# Shaping an antibody against a PepSY domain-containing protein

The target, a PepSY domain-containing protein from Hyphomicrobiales: MSRAFVSEGNSVPQVFASADSAESAANLQRAMDGKDYDYEVRPRQRGGYMVARLSKDGTFDSWVEE

The starting antibody Fv: VH: QVQLVQSGAEVKKPGSSVKVSCKASGGTFSNFNISWVRQAPGQGLEWMGWIFVYPDLTNYAQKFQGRVIITADESSNTAYMELNSLKSEDTAVYYCAKGLFVRESRGRWSYTGAFDIWGQGTMVTVSS VL: DIVLTQTPLSLPVSLGDQASISCRSSQSLLSSNGKNHLHWYLQKPGQSPKLLIYKASDRFSGVPDRFSGSGSGTDFTLKISRVEAEDLGVYFCSQYGRKDVITFGAGTKLELK

Predicted complex (target, then binder):
């Protein structure tokens, strides 16, 4: 079933105050679907950290959200 | 409705630089992925790079690495592409384009690498 | 970079014909998650490209159902069941893959005989 959506940017990526808290969130994600995705902690230029969800070939898929 | 409006045409000399702007209206600019794509006269489309605005994260095509700088200003909802050391073969229409995110069956918004909204294009002519 | 080869480069048609355009990828575009990040655009003369099909087969909003996309892995096809005058122009495929790189095919010009 095809659903065409124009992204309005309604999803807000989760921002973590520390690399340790971001890595903990990445580990939780790996436990849930790590066979299908890889997770990377990435620093945000204006402060904080985000968790990228990557396809197994290393391409960016999405940001981990709240 | 999201719209992208680009700055006007430019005529440049070889060796100079150009900076093209792309102002977004509608949507939430901070969540956008903005690509720059160029098209030389009578030619196909060539992807130059993109930016994820909120994390200020860029990726450039290898051909343009070191010559192109893509930036975004959240306060003005404007993305920019600067191309340095211009040559005559850089004569092209330059487009900005918004990346398409789709909602997966689990509610996640995933990046597709498709471009759902395009600016009108900016002609940059590089001549002596 | 992944190379996309489109055939034919020029496709002369009469209005009402079925048209079929091929895009072949130098590497498989099928991700481990079952997604093909292969997209189709139409560029009419003097206009910006417009998205038609994304993820190989999903029709973008407002695109008529006479457009359909199919294929997986390396071989993809765009079909137009009944060509109308507004369908004339250049069709591009594009892909999004390894190292977050985006590339385009060279284009297929759909034109009247």
């Amino acid at each position: 079933m095809s659903r065409a959506f124009v992204s309005e940017g309604n999803s807000v990526p989760q921002v973590f105050a520390s690399a340790d808290s971001a890595e903990s969130a990445a580990n939780l994600q790996r436990a849930m679907d790590g066979k299908d995705y890889d997770y990377e902690v990435r620093p945000r230029q204006r402060g904080g950290y985000m968790v990228a969800r990557l396809s197994k070939d290393g391409t960016f898929d999405s940001w981990v959200e709240e | 409705q999201v719209q992208l409006v680009q700055s006007g045409a430019e005529v440049k000399k070889p060796g100079s630089s150009v900076k093209v702007s792309c102002k977004a209206s509608g949507g939430t600019f901070s969540n956008f992925n903005i690509s720059w794509v160029r098209q030389a006269p009578g030619q196909g489309l060539e992807w130059m790079g993109w930016i994820f605005v909120y994390p200020d994260l860029t990726n450039y095509a290898q051909k343009f690495q070191g010559r192109v700088i893509i930036t975004a200003d959240e306060s003005s909802n404007t993305a920019y592409m600067e191309l340095n050391s211009l040559k005559s073969e850089d004569t092209a229409v330059y487009y900005c384009a918004k990346g398409l995110f789709v909602r997966e069956s689990r509610g996640r918004w995933s990046y597709t690498g498709a471009f759902d909204i395009w600016g009108q294009g900016t002609m940059v002519t590089v001549s002596s | 970079d992944i190379v996309l080869t489109q055939t034919p480069l020029s496709l002369p048609v009469s209005l009402g014909d079925q048209a079929s355009i091929s895009c072949r990828s130098s590497q498989s575009l099928l991700s481990s998650n079952g997604k093909n990040h292969l997209h189709w655009y139409l560029q009419k003369p003097g206009q910006s490209p417009k998205l038609l099909i994304y993820k190989a087969s999903d029709r973008f909003s407002g695109v008529p159902d006479r457009f359909s996309g199919s294929g997986s892995g390396t071989d993809f096809t765009l079909k137009i069941s009944r060509v109308e005058a507004e369908d004339l122009g250049v069709y591009f495929c594009s892909q999004y893959g390894r190292k977050d790189v985006i590339t385009f095919g060279a284009g297929t010009k759909l034109e009247l005989k």

The heavy chain (HC) meets the target's N-terminal stretch, hydrophobic Met50, Phe60 and Trp63, and several arginines. The light chain (LC) lies mainly along target Lys56 to Asp61. Residues without a chain label belong to the target, and numbering is sequential along each chain. All structures and binding outcomes here are computed, not measured.

The baseline is the best design so far, and swaps carry forward only when a candidate beats it.

## The N-terminal stretch and the Phe60 loop

Problem: What does LC F60W + LC D100N do?

Solution: Predicted binding is essentially unchanged. LC Phe60 only grazes target Ala4, whereas the larger tryptophan rests against Val6. LC Asn100 keeps the aspartate's hydrogen bond to the target's Phe60 backbone and adds packing there, to no evident benefit.

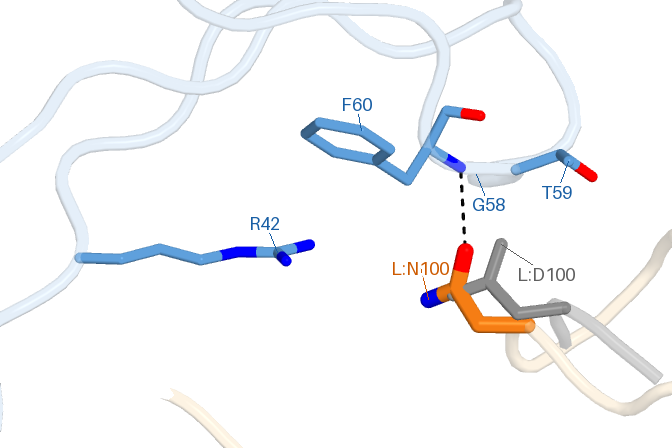
LC D100N, old side chain gray and new orange, with target Arg42, Gly58, Thr59 and Phe60 in blue. Only one of the repeated predictions is pictured each time, with dashes for its possible hydrogen bonds; some don't hold up in repeat predictions, and the text doesn't count them.

Problem: How does HC R103G + LC G97D fare?

Solution: It scores below the baseline. The original residues merely brush Phe5 and Thr59, respectively, and the candidate cannot be placed reliably, so contacts offer no explanation. Adding one glycine and removing another may change the loops' shapes.

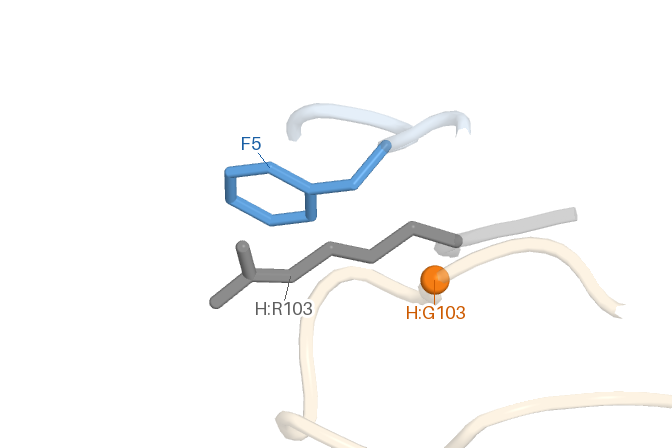
HC R103G with target Phe5.

Problem: What about LC D100N alone?

Solution: Computed binding holds about level. Both side chains hydrogen-bond to the target's Phe60 backbone, suggesting that this bond needs no charge. The asparagine's added packing makes little difference.

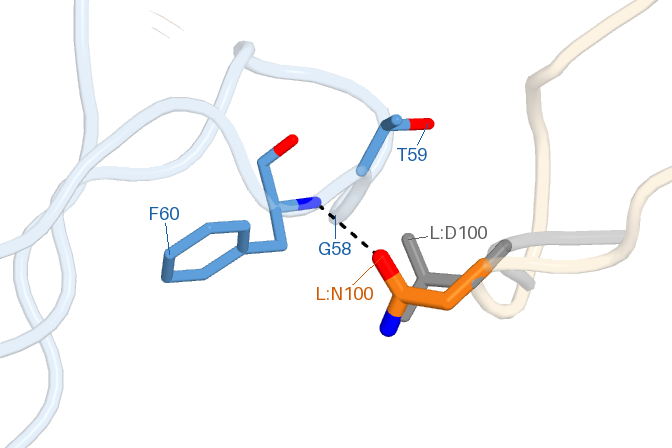
LC D100N with target Gly58, Thr59 and Phe60.

Problem: What follows from HC W109F?

Solution: The candidate roughly ties the baseline. Tryptophan lies against Phe5 and Ser11, while the smaller ring meets Ser7, and HC Asp56 gains a salt bridge to Arg46. This stretch seems to accept either aromatic residue.

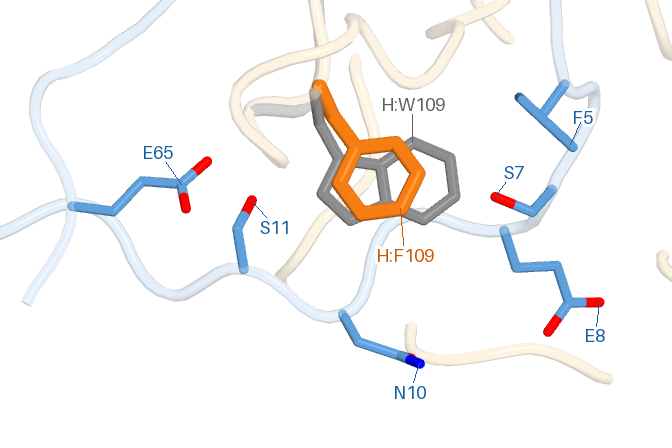
HC W109F with target Phe5, Ser7 and Ser11.

## Around Trp63 and Thr59

Problem: What comes of LC K99A?

Solution: Predicted binding stays much the same. Lysine only skims Thr59 and alanine makes no lasting contact, so the long, charged side chain probably contributes little.

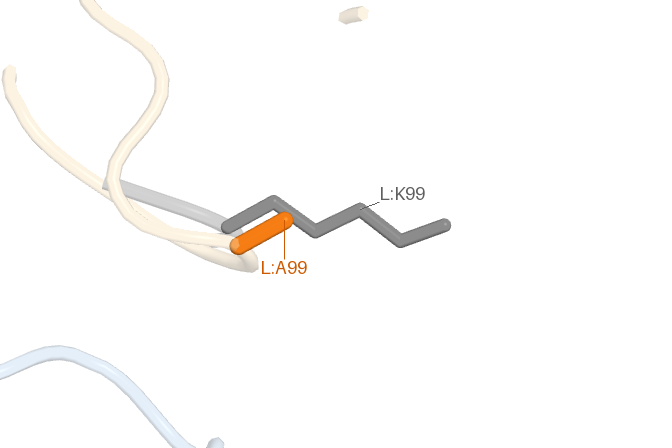
LC K99A, with no target residue near enough to show.

Problem: Where does HC L57Q land?

Solution: It scores above the baseline and replaces it. Glutamine keeps leucine's contact with Trp63, adds packing against Arg42 and hydrogen-bonds to the Pro43 backbone. A polar tip on a flexible stem probably suits this edge of the hydrophobic patch. HC Phe32 also picks up Glu8.

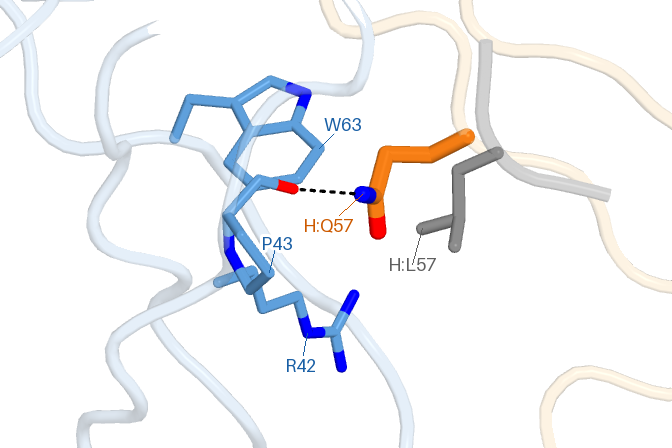
HC L57Q with target Arg42, Pro43 and Trp63.

Problem: How does LC D100N behave on this baseline?

Solution: Predicted binding is again about unchanged, so aspartate stays. The hydrogen bond to target Phe60 persists, while packing there and between HC Phe32 and Glu8 disappears at little apparent cost.

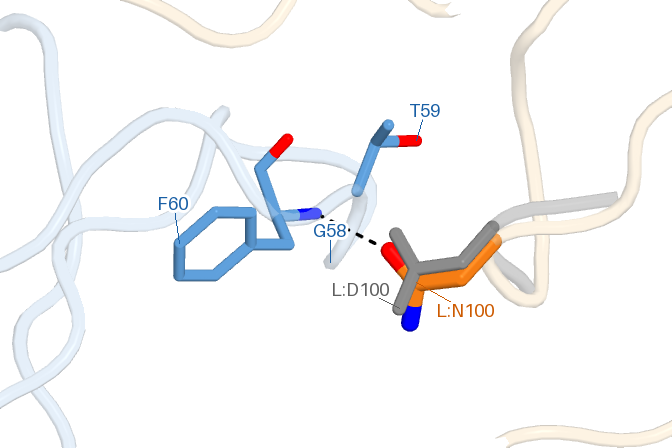
LC D100N beside target Gly58, Thr59 and Phe60.

Problem: What happens with LC G97Y + LC K99E?

Solution: Computed binding goes down. Tyrosine trades glycine's backbone hydrogen bond to Thr59 for packing and a hydrogen bond with Asp57, and the glutamate finds no lasting partner. LC Ser32 and LC Asn33 lose Lys56 and Tyr37. Bulk may displace the neighbouring loop, though the charge reversal could also contribute.

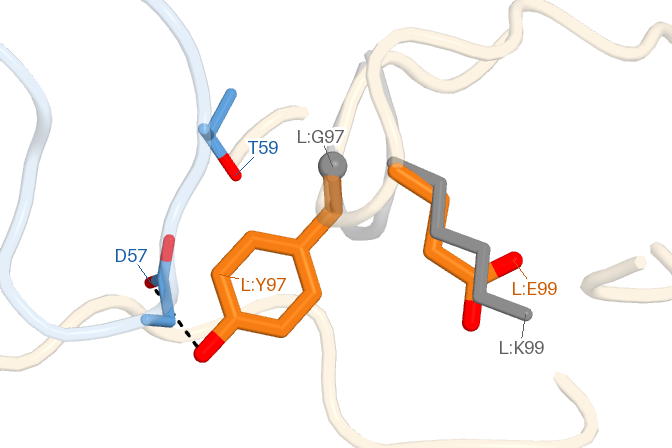
LC G97Y + LC K99E with target Asp57 and Thr59.

## Around Asn10 and Met50

Problem: How does HC N31Y + HC W109H compare?

Solution: Predicted binding is improved, and both swaps carry forward. Tyrosine settles against Asn10 and Val12, where asparagine made only glancing contacts. Histidine retains the Asn10 packing and backbone hydrogen bond to Glu65 that tryptophan has on this baseline, adding contact with Ser11 and a side-chain hydrogen bond to Glu65. HC Ser110 loses its bond to Asp61. Fuller packing and a polar ring may both help, but their effects cannot be separated.

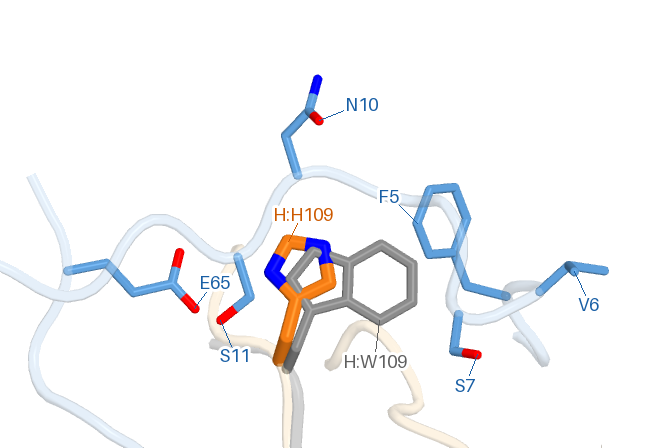
HC W109H with target Asn10, Ser11 and Glu65.

Problem: What does HC P55D + LC D100N bring?

Solution: Computed binding goes up, making this the baseline. Aspartate lies against Met50 and Trp63 as proline did, and asparagine preserves the bond to target Phe60. Nearby, HC Tyr54 gains contact with Met50, and HC Gln57 exchanges Trp63 packing for a hydrogen bond to Arg42. Since LC D100N alone was neutral on earlier baselines, HC P55D is the likelier cause, perhaps by relaxing the loop or placing negative charge near the arginines.

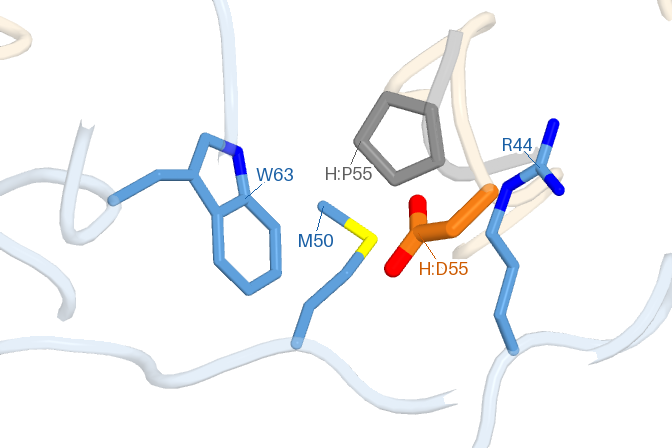
HC P55D with target Arg44, Met50 and Trp63.

## Around Arg53 and Glu65

Problem: Where does HC R108K + LC Y96T stand?

Solution: It scores far below the baseline. Lysine loses arginine's hydrogen bond to Gln29 and its packing against Arg53 and Ser62. It gains a backbone bond to Glu65 but still puts positive charge beside Arg53. Threonine gives up tyrosine's Thr59 contact and bond to the target's Phe60 backbone, and the salt bridge from HC Glu74 to Arg46 also goes. Either shorter side chain may lack the necessary reach.

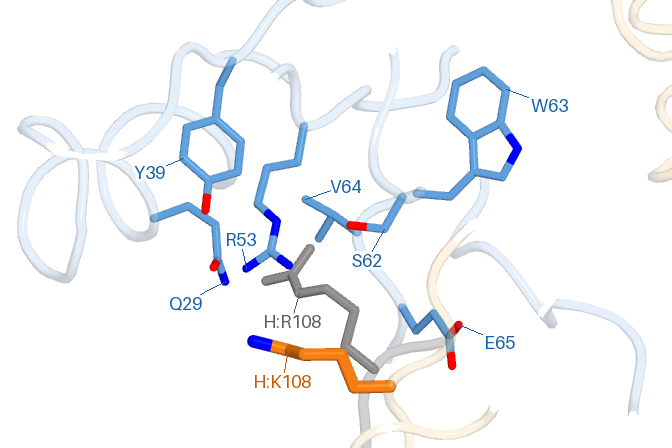
HC R108K with target Gln29, Arg53, Ser62 and Glu65.

Problem: What is the effect of HC E104T + HC H109W?

Solution: Predicted binding is greatly reduced. Threonine loses glutamate's salt bridge to Arg53, though it also removes a negative charge near Asp61. Tryptophan covers Gly9 to Ser11 but lacks histidine's hydrogen bonds to Asn10 and Glu65. HC Arg108 leaves Gln29 and pairs with Asp33. The lost polar links probably outweigh the gains, with either swap possibly responsible.

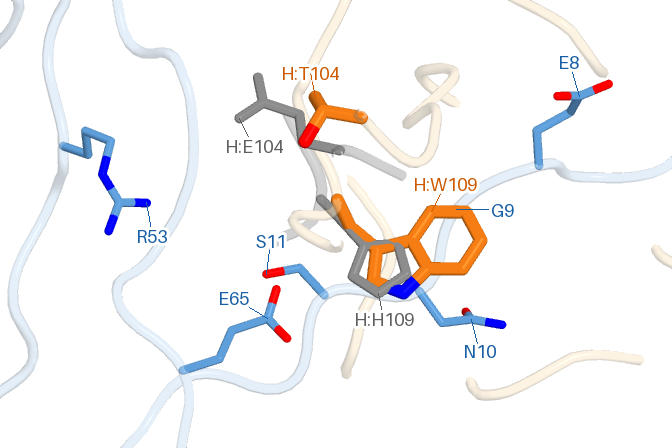
HC E104T + HC H109W with target Gly9, Asn10, Ser11, Arg53 and Glu65.

## Around Pro13

Problem: How does HC Y54I turn out?

Solution: This candidate scores above the baseline and takes its place. Isoleucine drops tyrosine's contact with Val15 but keeps Pro13, Met50 and the backbone hydrogen bond to Arg44. Farther away, HC Arg108 gains hydrogen bonds to Tyr39 and Ser62. A compact hydrophobic residue may let the interface settle better, although the local contacts alone do not explain the gain.

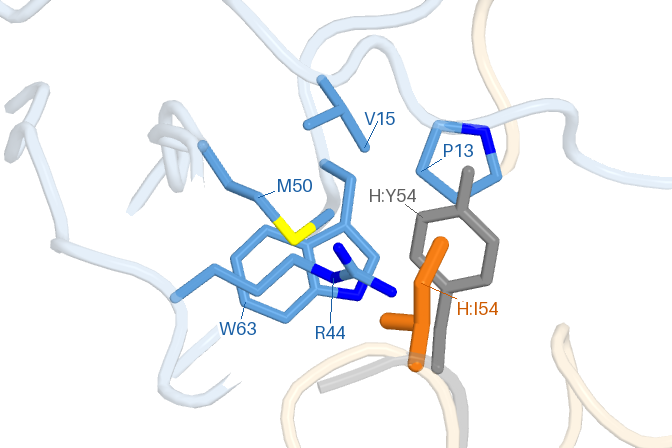
HC Y54I with target Pro13, Val15, Arg44 and Met50.

Problem: What results from HC Y31F + LC Y96N?

Solution: Computed binding goes down sharply. Phenylalanine holds Val12 and Pro13 but loses Ser11. Asparagine hardly reaches Thr59 and misses the target's Phe60 backbone. The antibody shifts position, and HC Arg108 loses its hydrogen bonds to Tyr39 and Ser62. Both candidates lacking LC Tyr96 fall steeply, hinting that it is an anchor, though neither changes it alone.

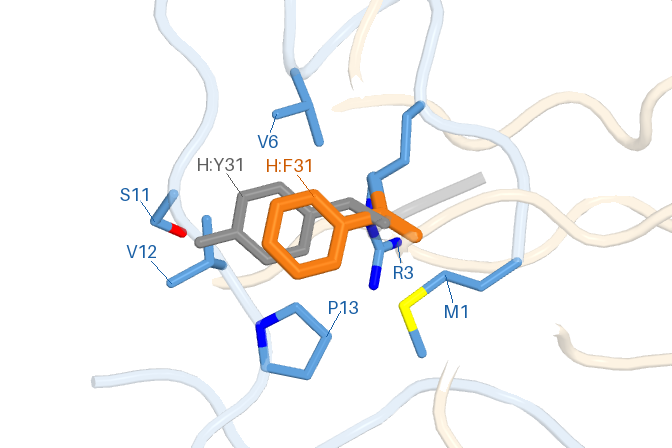
HC Y31F with target Ser11, Val12 and Pro13.

Problem: What does HC Y31N + HC Y111S do?

Solution: Predicted binding is reduced. Asparagine replaces tyrosine's packing across Ser11 to Pro13 with a hydrogen bond to the Ser11 backbone. Serine keeps the contact with target Phe60 and the backbone bond to Asp61, while HC Arg108 loses Tyr39. Less buried surface at either swapped position could explain the drop.

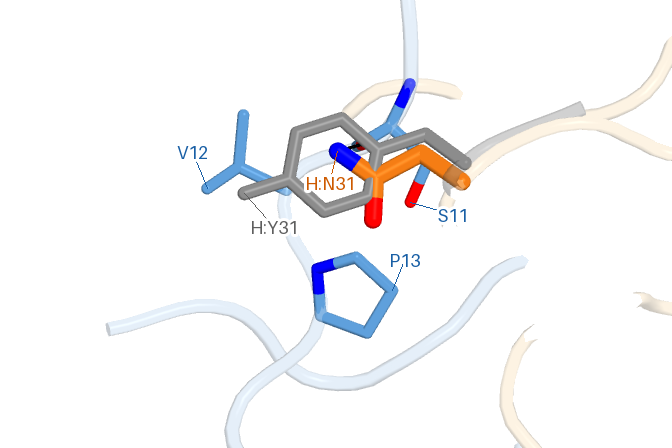
HC Y31N with target Ser11, Val12 and Pro13.

## The whole interface

The best design carries HC N31Y + HC Y54I + HC P55D + HC L57Q + HC W109H + LC D100N. It scores far above the start, and its interface is predicted with confidence.

Its sequence: VH: QVQLVQSGAEVKKPGSSVKVSCKASGGTFSYFNISWVRQAPGQGLEWMGWIFVIDDQTNYAQKFQGRVIITADESSNTAYMELNSLKSEDTAVYYCAKGLFVRESRGRHSYTGAFDIWGQGTMVTVSS VL: DIVLTQTPLSLPVSLGDQASISCRSSQSLLSSNGKNHLHWYLQKPGQSPKLLIYKASDRFSGVPDRFSGSGSGTDFTLKISRVEAEDLGVYFCSQYGRKNVITFGAGTKLELK

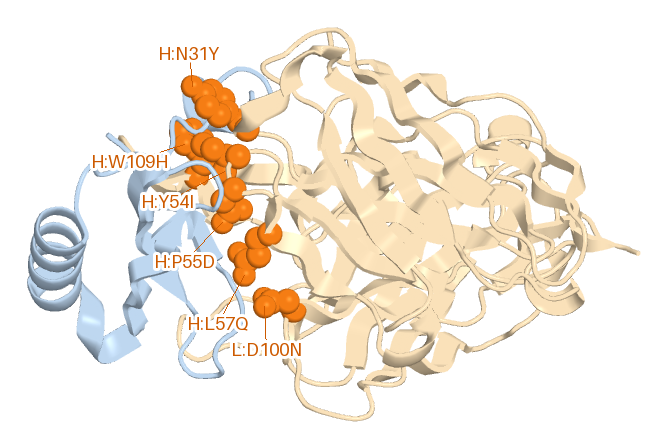
The final complex, target pale blue and binder pale orange, with side chains that differ from the start as orange spheres.

Along the target's Gly9 to Pro13 loop, the predictions favor tyrosine at HC 31 for packing, together with histidine at HC 109, which also hydrogen-bonds to Glu65. Around Met50 and Trp63, they favor compact, hydrophobic HC Ile54 beside HC Asp55, with polar HC Gln57 reaching Arg42.

Near Arg53, they favor keeping acidic HC Glu104 and the branching hydrogen bonds of HC Arg108. Along Thr59 to Asp61, they favor aromatic LC Tyr96 and HC Tyr111, with small LC Gly97. These five preferences are inferred from paired swaps. LC 99 tolerates alanine, and LC 100 accepts aspartate or asparagine.

The predictions argue against shortening the contacting tyrosines at HC 31, HC 111 and LC 96, enlarging LC Gly97, or stripping the polar links around Arg53 and Glu65.